# Mutating a minibinder against a TubC docking domain protein

The target is a TubC N-terminal docking domain-containing protein from Dielma fastidiosa, and the sequence used here may be just one domain of it.

Target sequence: MTEKQFQNLLAAEAVVHREGGIWFKTNEGRFQCVSDGTLAELKASDIVRKICSKDKIIEMIDRVGFITVIQAPNEKVRKEFYQQAMDKYDELEWIRVIKTAYLHGQDQRLQPYEEAYAKQAANYFHGEAAYLLNLPFSSIEAYIGEKVTSDDW

Starting minibinder, 81 residues: MSRKVRRKLRKYARQAKRKFEKLERVKDKDKKFSIRHKFKKTVRKFKKYAKKNGVDLEGNRDFRYMKRLAKRIKKVLAGLA

Predicted complex (target, then binder):
């Protein structure tokens, strides 16, 4: 994020932290982590972008069932694809990471590195959803699961 | 059902139909999903207005029509996966 963009951030605006999930600006000027409540000062270099719109997060949740998983010929390539997905800082790619790890976990072939990527992706995607929908961070996984399995149209 | 209520419900159904037609025309996958989202919002407005006015949804032809369109949209998008 540019220094000008950073200086123009208002209280209650939320941002994508480069390494630390979703944070929002408090009235005092410090930022608070959505997932764990940690307070910290941030710099423009810590921030990738503002979070997406509420309308966009609802659209993305509705799309979860249609998003394909990562397919790779071996673990070395798969790890590279996970990293490439995380480097996009994109809601669709975070869902792809989460779904891939979930599928591999159900098949009893989940690797420790996959679990780590899935936790990072969930910290971002669930953080955005929690903040935008005004729901507890811990409740988002269940909320999404309910939406995905619903026959609601 | 009053003529006013029927007319407004029909208007929502026509809005939903136009979104379905646009969804079929556009090539971009991301845009198709965005249009589906807007289609669902139109259906929600229909349901809310119908409920407010005591209209039975399952007995309403416009509602059943939108239900068929929703099923077609789901099929189109599943084919893109």
């Amino acid at each position: 994020m540019t220094e000008k963009q950073f200086q123009n951030l208002l209280a209650a605006e939320a941002v994508v932290h480069r390494e630390g999930g979703i944070w929002f600006k408090t009235n005092e000027g410090r930022f608070q982590c959505v997932s764990d409540g940690t307070l910290a000062e941030l710099k423009a270099s810590d921030i990738v972008r503002k979070i997406c719109s509420k309308d966009k997060i609802i659209e993305m949740i509705d799309r979860v069932g249609f998003i394909t998983v990562i397919q790779a010929p071996n673990e070395k390539v798969r790890k590279e694809f996970y990293q490439q997905a995380m480097d996009k800082y994109d809601e669709l790619e975070w869902i792809r990471v989460i779904k891939t790890a979930y599928l591999h976990g159900q098949d009893q072939r989940l690797q420790p590195y996959e679990e780590a990527y899935a936790k990072q992706a969930a910290n971002y995607f669930h953080g955005e959803a929690a903040y935008l929908l005004n729901l507890p961070f811990s409740s988002i996984e269940a909320y999404i699961g309910e939406k995905v399995t619903s026959d609601d149209w | 059902m009053s003529r006013k209520v029927r007319r407004k419900l029909r208007k929502y159904a026509r809005q939903a139909k136009r979104k379905f037609e646009k969804l079929e025309r556009v090539k971009d996958k991301d845009k198709k999903f965005s249009i589906r989202h807007k289609f669902k919002k139109t259906v929600r407005k229909f349901k809310k207005y119908a409920k407010k006015n005591g209209v039975d949804l399952e007995g309403n032809r416009d509602f059943r029509y939108m239900k068929r369109l929703a099923k077609r949209i789901k099929k189109v998008l599943a084919g893109l996966a």

The target's site combines helical residues, including D55, I58, E59, D62, R63 and F66, with loop residues such as D151, D152 and W153. The binder faces it with helices 2 and 3.

Nothing here has been tested at the bench: all structures and effects on binding are computed. Each candidate is compared with the reference, the best design so far. Mutations always refer to the binder.

## F63L

Can leucine replace F63, which rests against the target's W153 from helix 3? The swap is predicted to be neutral, and the reference stays. L63 makes no lasting contact and the binder's M66 and K67 also leave W153, while its K47 gains a hydrogen bond to that residue's backbone, perhaps compensating.

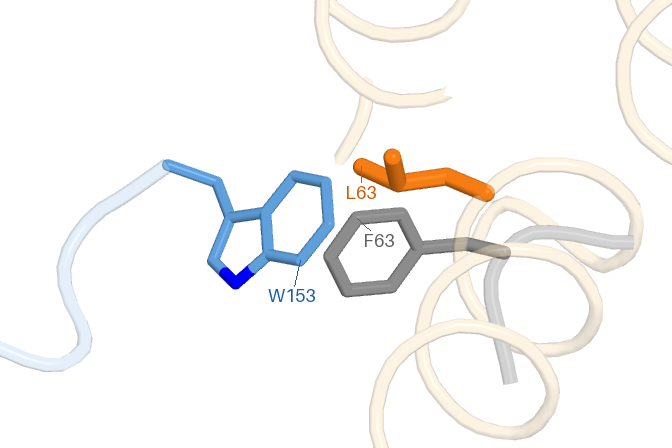
F63L near the target's W153, with the old side chain gray, the new one orange and target residues blue. These views use one predicted model apiece and draw its polar contacts as dashes; the text goes by what most predictions agree on, which may be fewer bonds.

## F33L

What about the same swap on helix 2, where F33 lies against the target's R63 and F66? This is predicted to be deleterious and is dropped. The candidate cannot be placed reliably on the target. Leucine may lack the broad, flat face that suits an arginine and an aromatic ring.

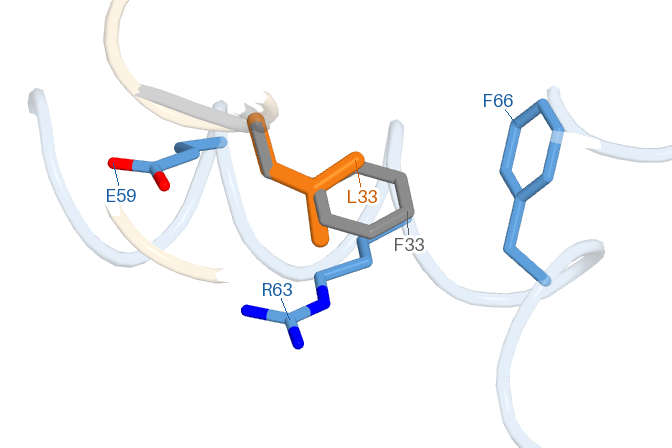
F33L laid onto the earlier design's pose, with the target's E59, R63 and F66.

## S34K

Does lysine suit position 34, where serine's backbone hydrogen-bonds to the target's E59? The prediction is neutral, so S34 stays. The binding pose is uncertain, however, which weakens that verdict and leaves any salt bridge to E59 speculative.

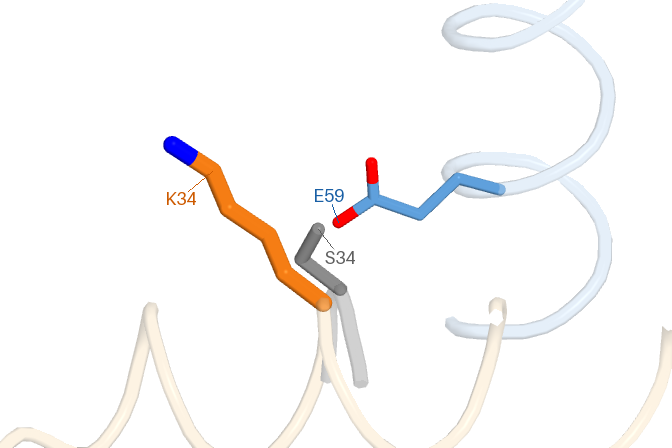
S34K with the target's E59.

## R36I

R36, on helix 2, hydrogen-bonds to the backbone of the target's D62 and leans on F66. Can isoleucine do the job? It is predicted to be deleterious and is not kept. No dependable pose emerges, possibly because a short, branched side chain lacks arginine's reach.

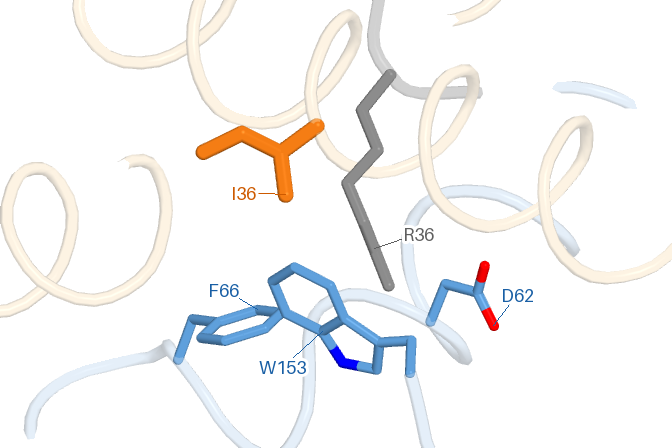
R36I with the target's D62, F66 and W153.

## R36Y

Would tyrosine serve in place of R36 and its contacts with the target's D62 and F66? A deleterious effect is predicted, so the reference is unchanged. The pose is again unresolved. A rigid ring may be unable to follow the path of a flexible chain.

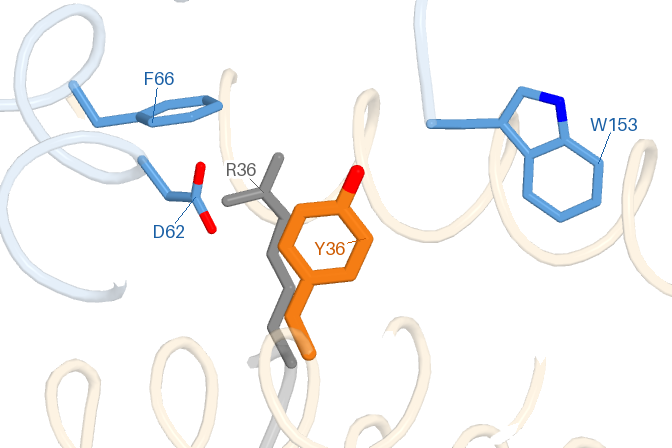
R36Y with the target's D62, F66 and W153.

## A81G

Does the binder's C-terminal residue matter, when A81 only grazes the target's F66 and T68? Glycine is predicted to be strongly beneficial, and this candidate becomes the reference. G81 brushes the same residues plus R63 and I67. Such faint contacts do not explain the gain, though a more flexible tail might settle more easily.

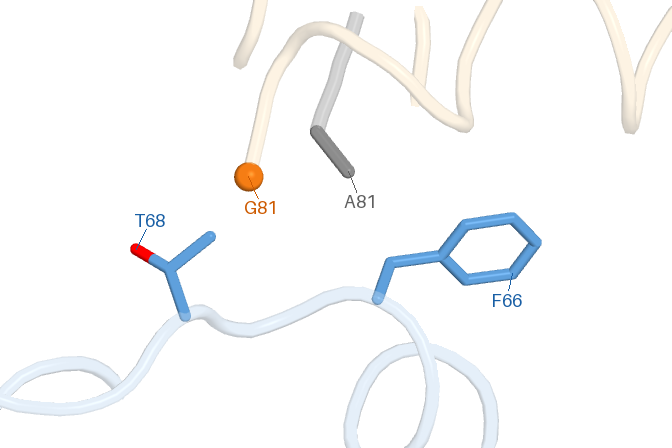
A81G with the target's F66 and T68.

## R36M/K40R

What happens when R36 changes together with K40? The arginine touches the target's D62 and F66, while the lysine forms a salt bridge with D62 and lies against W153. Together the mutations are predicted to be strongly beneficial, and both enter the reference.

M36 nestles among the target's D62, R63, F66 and W153, and R40 keeps the salt bridge and the W153 contact. The binder's H37 and R44 now also engage D62, and its I73 meets W153 as V43, F63 and M66 withdraw. Methionine plausibly fills a partly nonpolar hollow while arginine holds the acid beside it, but this candidate cannot separate their contributions.

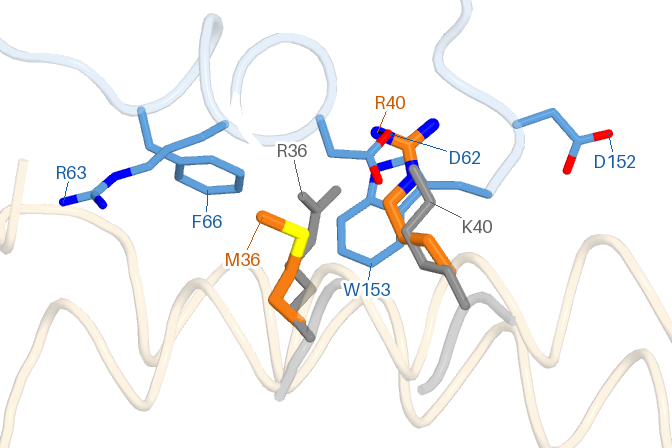
R36M/K40R with the target's D62, R63, F66, D152 and W153.

## D30K/F39T

On helix 2, D30 forms a salt bridge with the target's R63, and F39 touches W153. Can they become lysine and threonine? The pair is predicted to be strongly deleterious and is discarded. The model finds no convincing pose. Charge repulsion from R63, lost aromatic packing or both could be responsible.

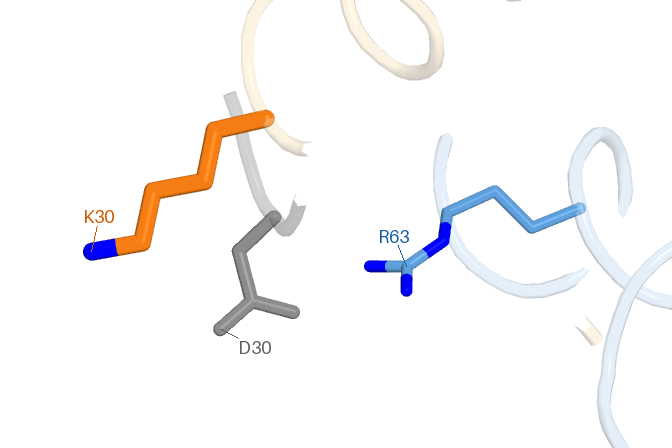
D30K with the target's R63.

## D30R/F33T

How do arginine and threonine fare in place of D30, which pairs with the target's R63, and F33, which covers R63 and F66? The predicted effect is strongly deleterious, and neither is retained. The candidate's placement is unreliable. Both the charge reversal and the missing ring are plausible causes, and the earlier F33L result suggests the ring matters in itself.

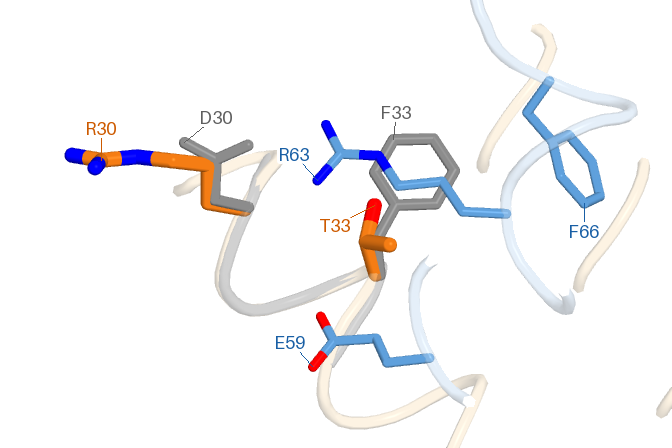
D30R/F33T laid onto the earlier design's pose, with the target's E59, R63 and F66.

## K52A/L57Y

Neither K52 on helix 2 nor L57 in the following loop holds on to the target. Does changing them make a difference? The combination is predicted to be beneficial and becomes the reference. Both new residues stay off the interface, but the binder's K74 gains a salt bridge with the target's D151. The effect may come indirectly through helix positioning, and neither mutation can be credited alone.

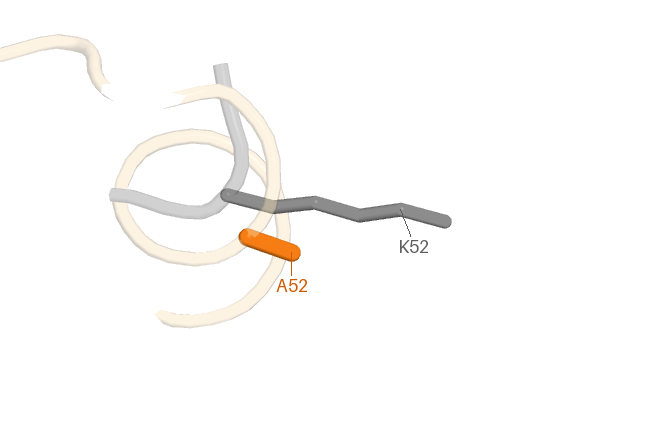
K52A, with no target residue close enough to be drawn.

## E58K/K67R

What about E58 in the binder's loop and K67 on helix 3, neither of which has a persistent target contact in the reference? These mutations are predicted to be neutral and are left out. K58 and R67 remain unengaged, suggesting that extra positive charge does little without a partner.

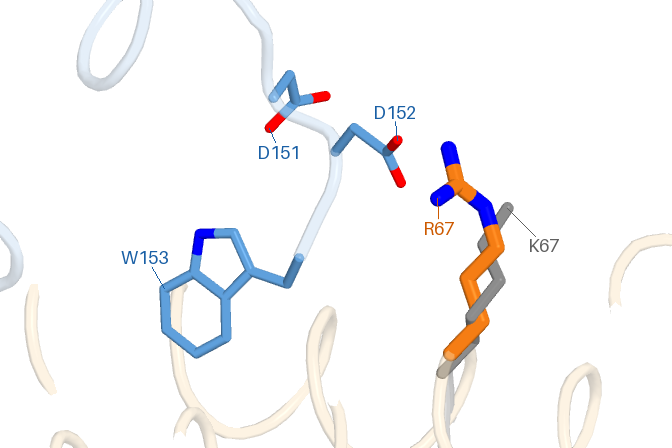
K67R with the target's D151, D152 and W153.

## M36I

Can isoleucine stand in for M36 among the target's D62, R63, F66 and W153? It is predicted to be strongly deleterious, so methionine stays. As with R36I, no trustworthy pose appears. Both side chains are nonpolar, so length and shape are the likely difference.

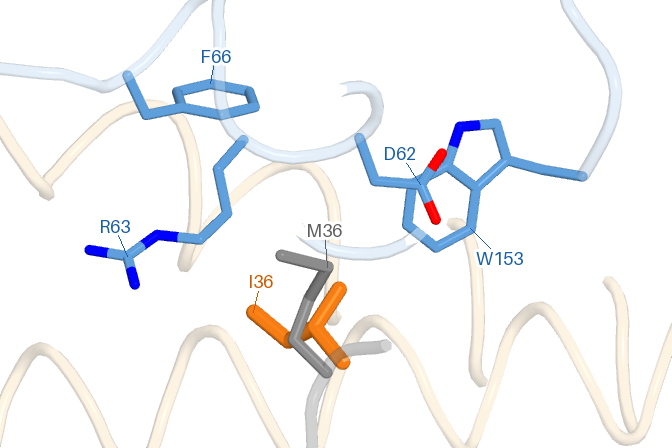
M36I with the target's D62, R63, F66 and W153.

## L77Y

L77 on helix 3 sits against the target's F66. Does an aromatic partner suit that ring? Tyrosine is predicted to be strongly deleterious and is rejected. With the pose in doubt, one can only guess that its bulk or hydroxyl fits poorly here.

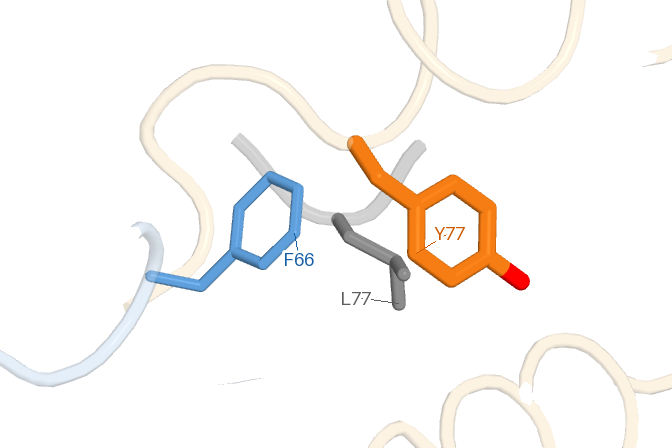
L77Y with the target's F66.

## R40K

R40 pairs with the target's D62 and lies along W153. What if it returns to lysine? The reversal is predicted to be strongly deleterious, and R40 remains. K40 keeps the same contacts, but the binder's M36 loses touch with the target's R63, and H37 loses its packing against D55. Arginine's broad, flat tip may steady its neighbours in a way that charge alone cannot.

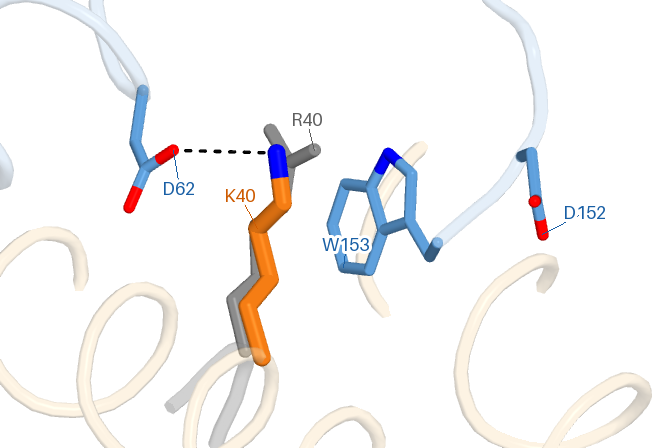
R40K with the target's D62, D152 and W153.

## R44F

Can phenylalanine take over from R44, which forms a salt bridge with the target's D62 from helix 2? The change is predicted to be deleterious and is set aside. F44 finds no stable partner, and the binder's M36 slips off the target's R63. The ring apparently offers nothing to replace the charge pair.

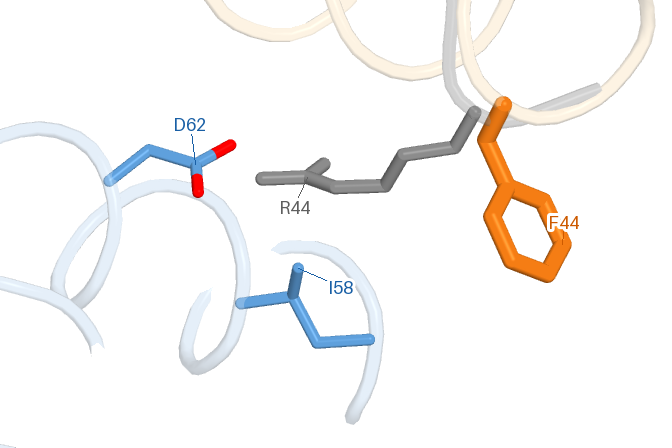
R44F with the target's I58 and D62.

## M36N

How does polar asparagine fare where M36 meets the target's D62, R63, F66 and W153? The prediction is strongly deleterious, so the reference stands. N36 loses hold of the target, and the binder's R44 parts from D62. On helix 3, F63, M66 and K67 replace I73 and K74 against W153. Asparagine is probably too short and polar to fill the space, letting the interface shift.

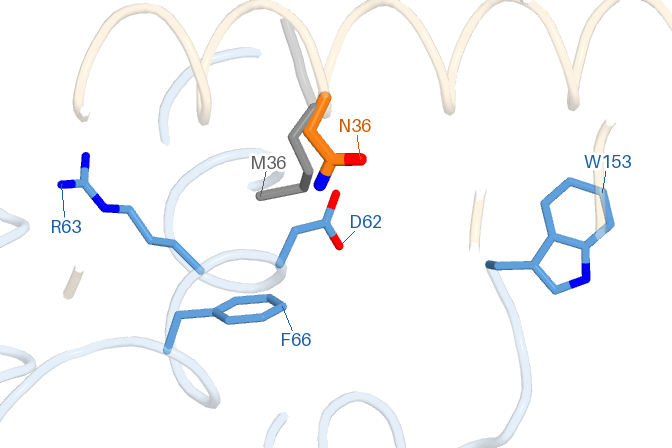
M36N with the target's D62, R63, F66 and W153.

## The final design

The best design carries R36M/K40R/K52A/L57Y/A81G. It is predicted to be far better than the start, with a confidently modelled interface.

Final sequence: MSRKVRRKLRKYARQAKRKFEKLERVKDKDKKFSIMHKFRKTVRKFKKYAKANGVDYEGNRDFRYMKRLAKRIKKVLAGLG

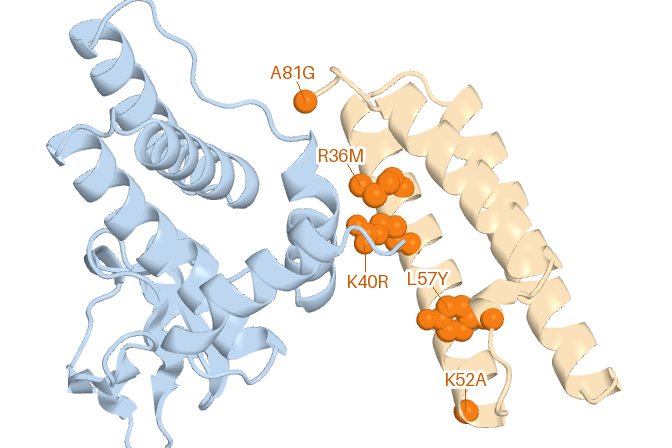
The final complex, with the target pale blue, the binder pale orange and side chains that differ from the start as orange spheres.

## What this target wants from a binder

The predictions favor nonpolar cover for the target's F66 and W153. Binder position 36 reaches both and does best with long, flexible, unbranched methionine. F33 and L77 flank F66, while the binder's F39, V43, A70, I73 and K74 surround W153.

Around that core, the predictions favor matched charges. The binder's R40 and R44 pair with the target's D62, K41 with D55, K47 with D152, K74 with D151 and D30 with R63. Its H37 hydrogen-bonds to D55 and D62. Outside the core, they favor G81 and the A52/Y57 pair, for reasons that remain unclear.

The models argue against isoleucine, tyrosine or asparagine at binder position 36, a smaller residue at 33, lysine at 40, phenylalanine at 44 and tyrosine at 77. A positive charge at 30 also looks risky, though it appears only alongside other mutations.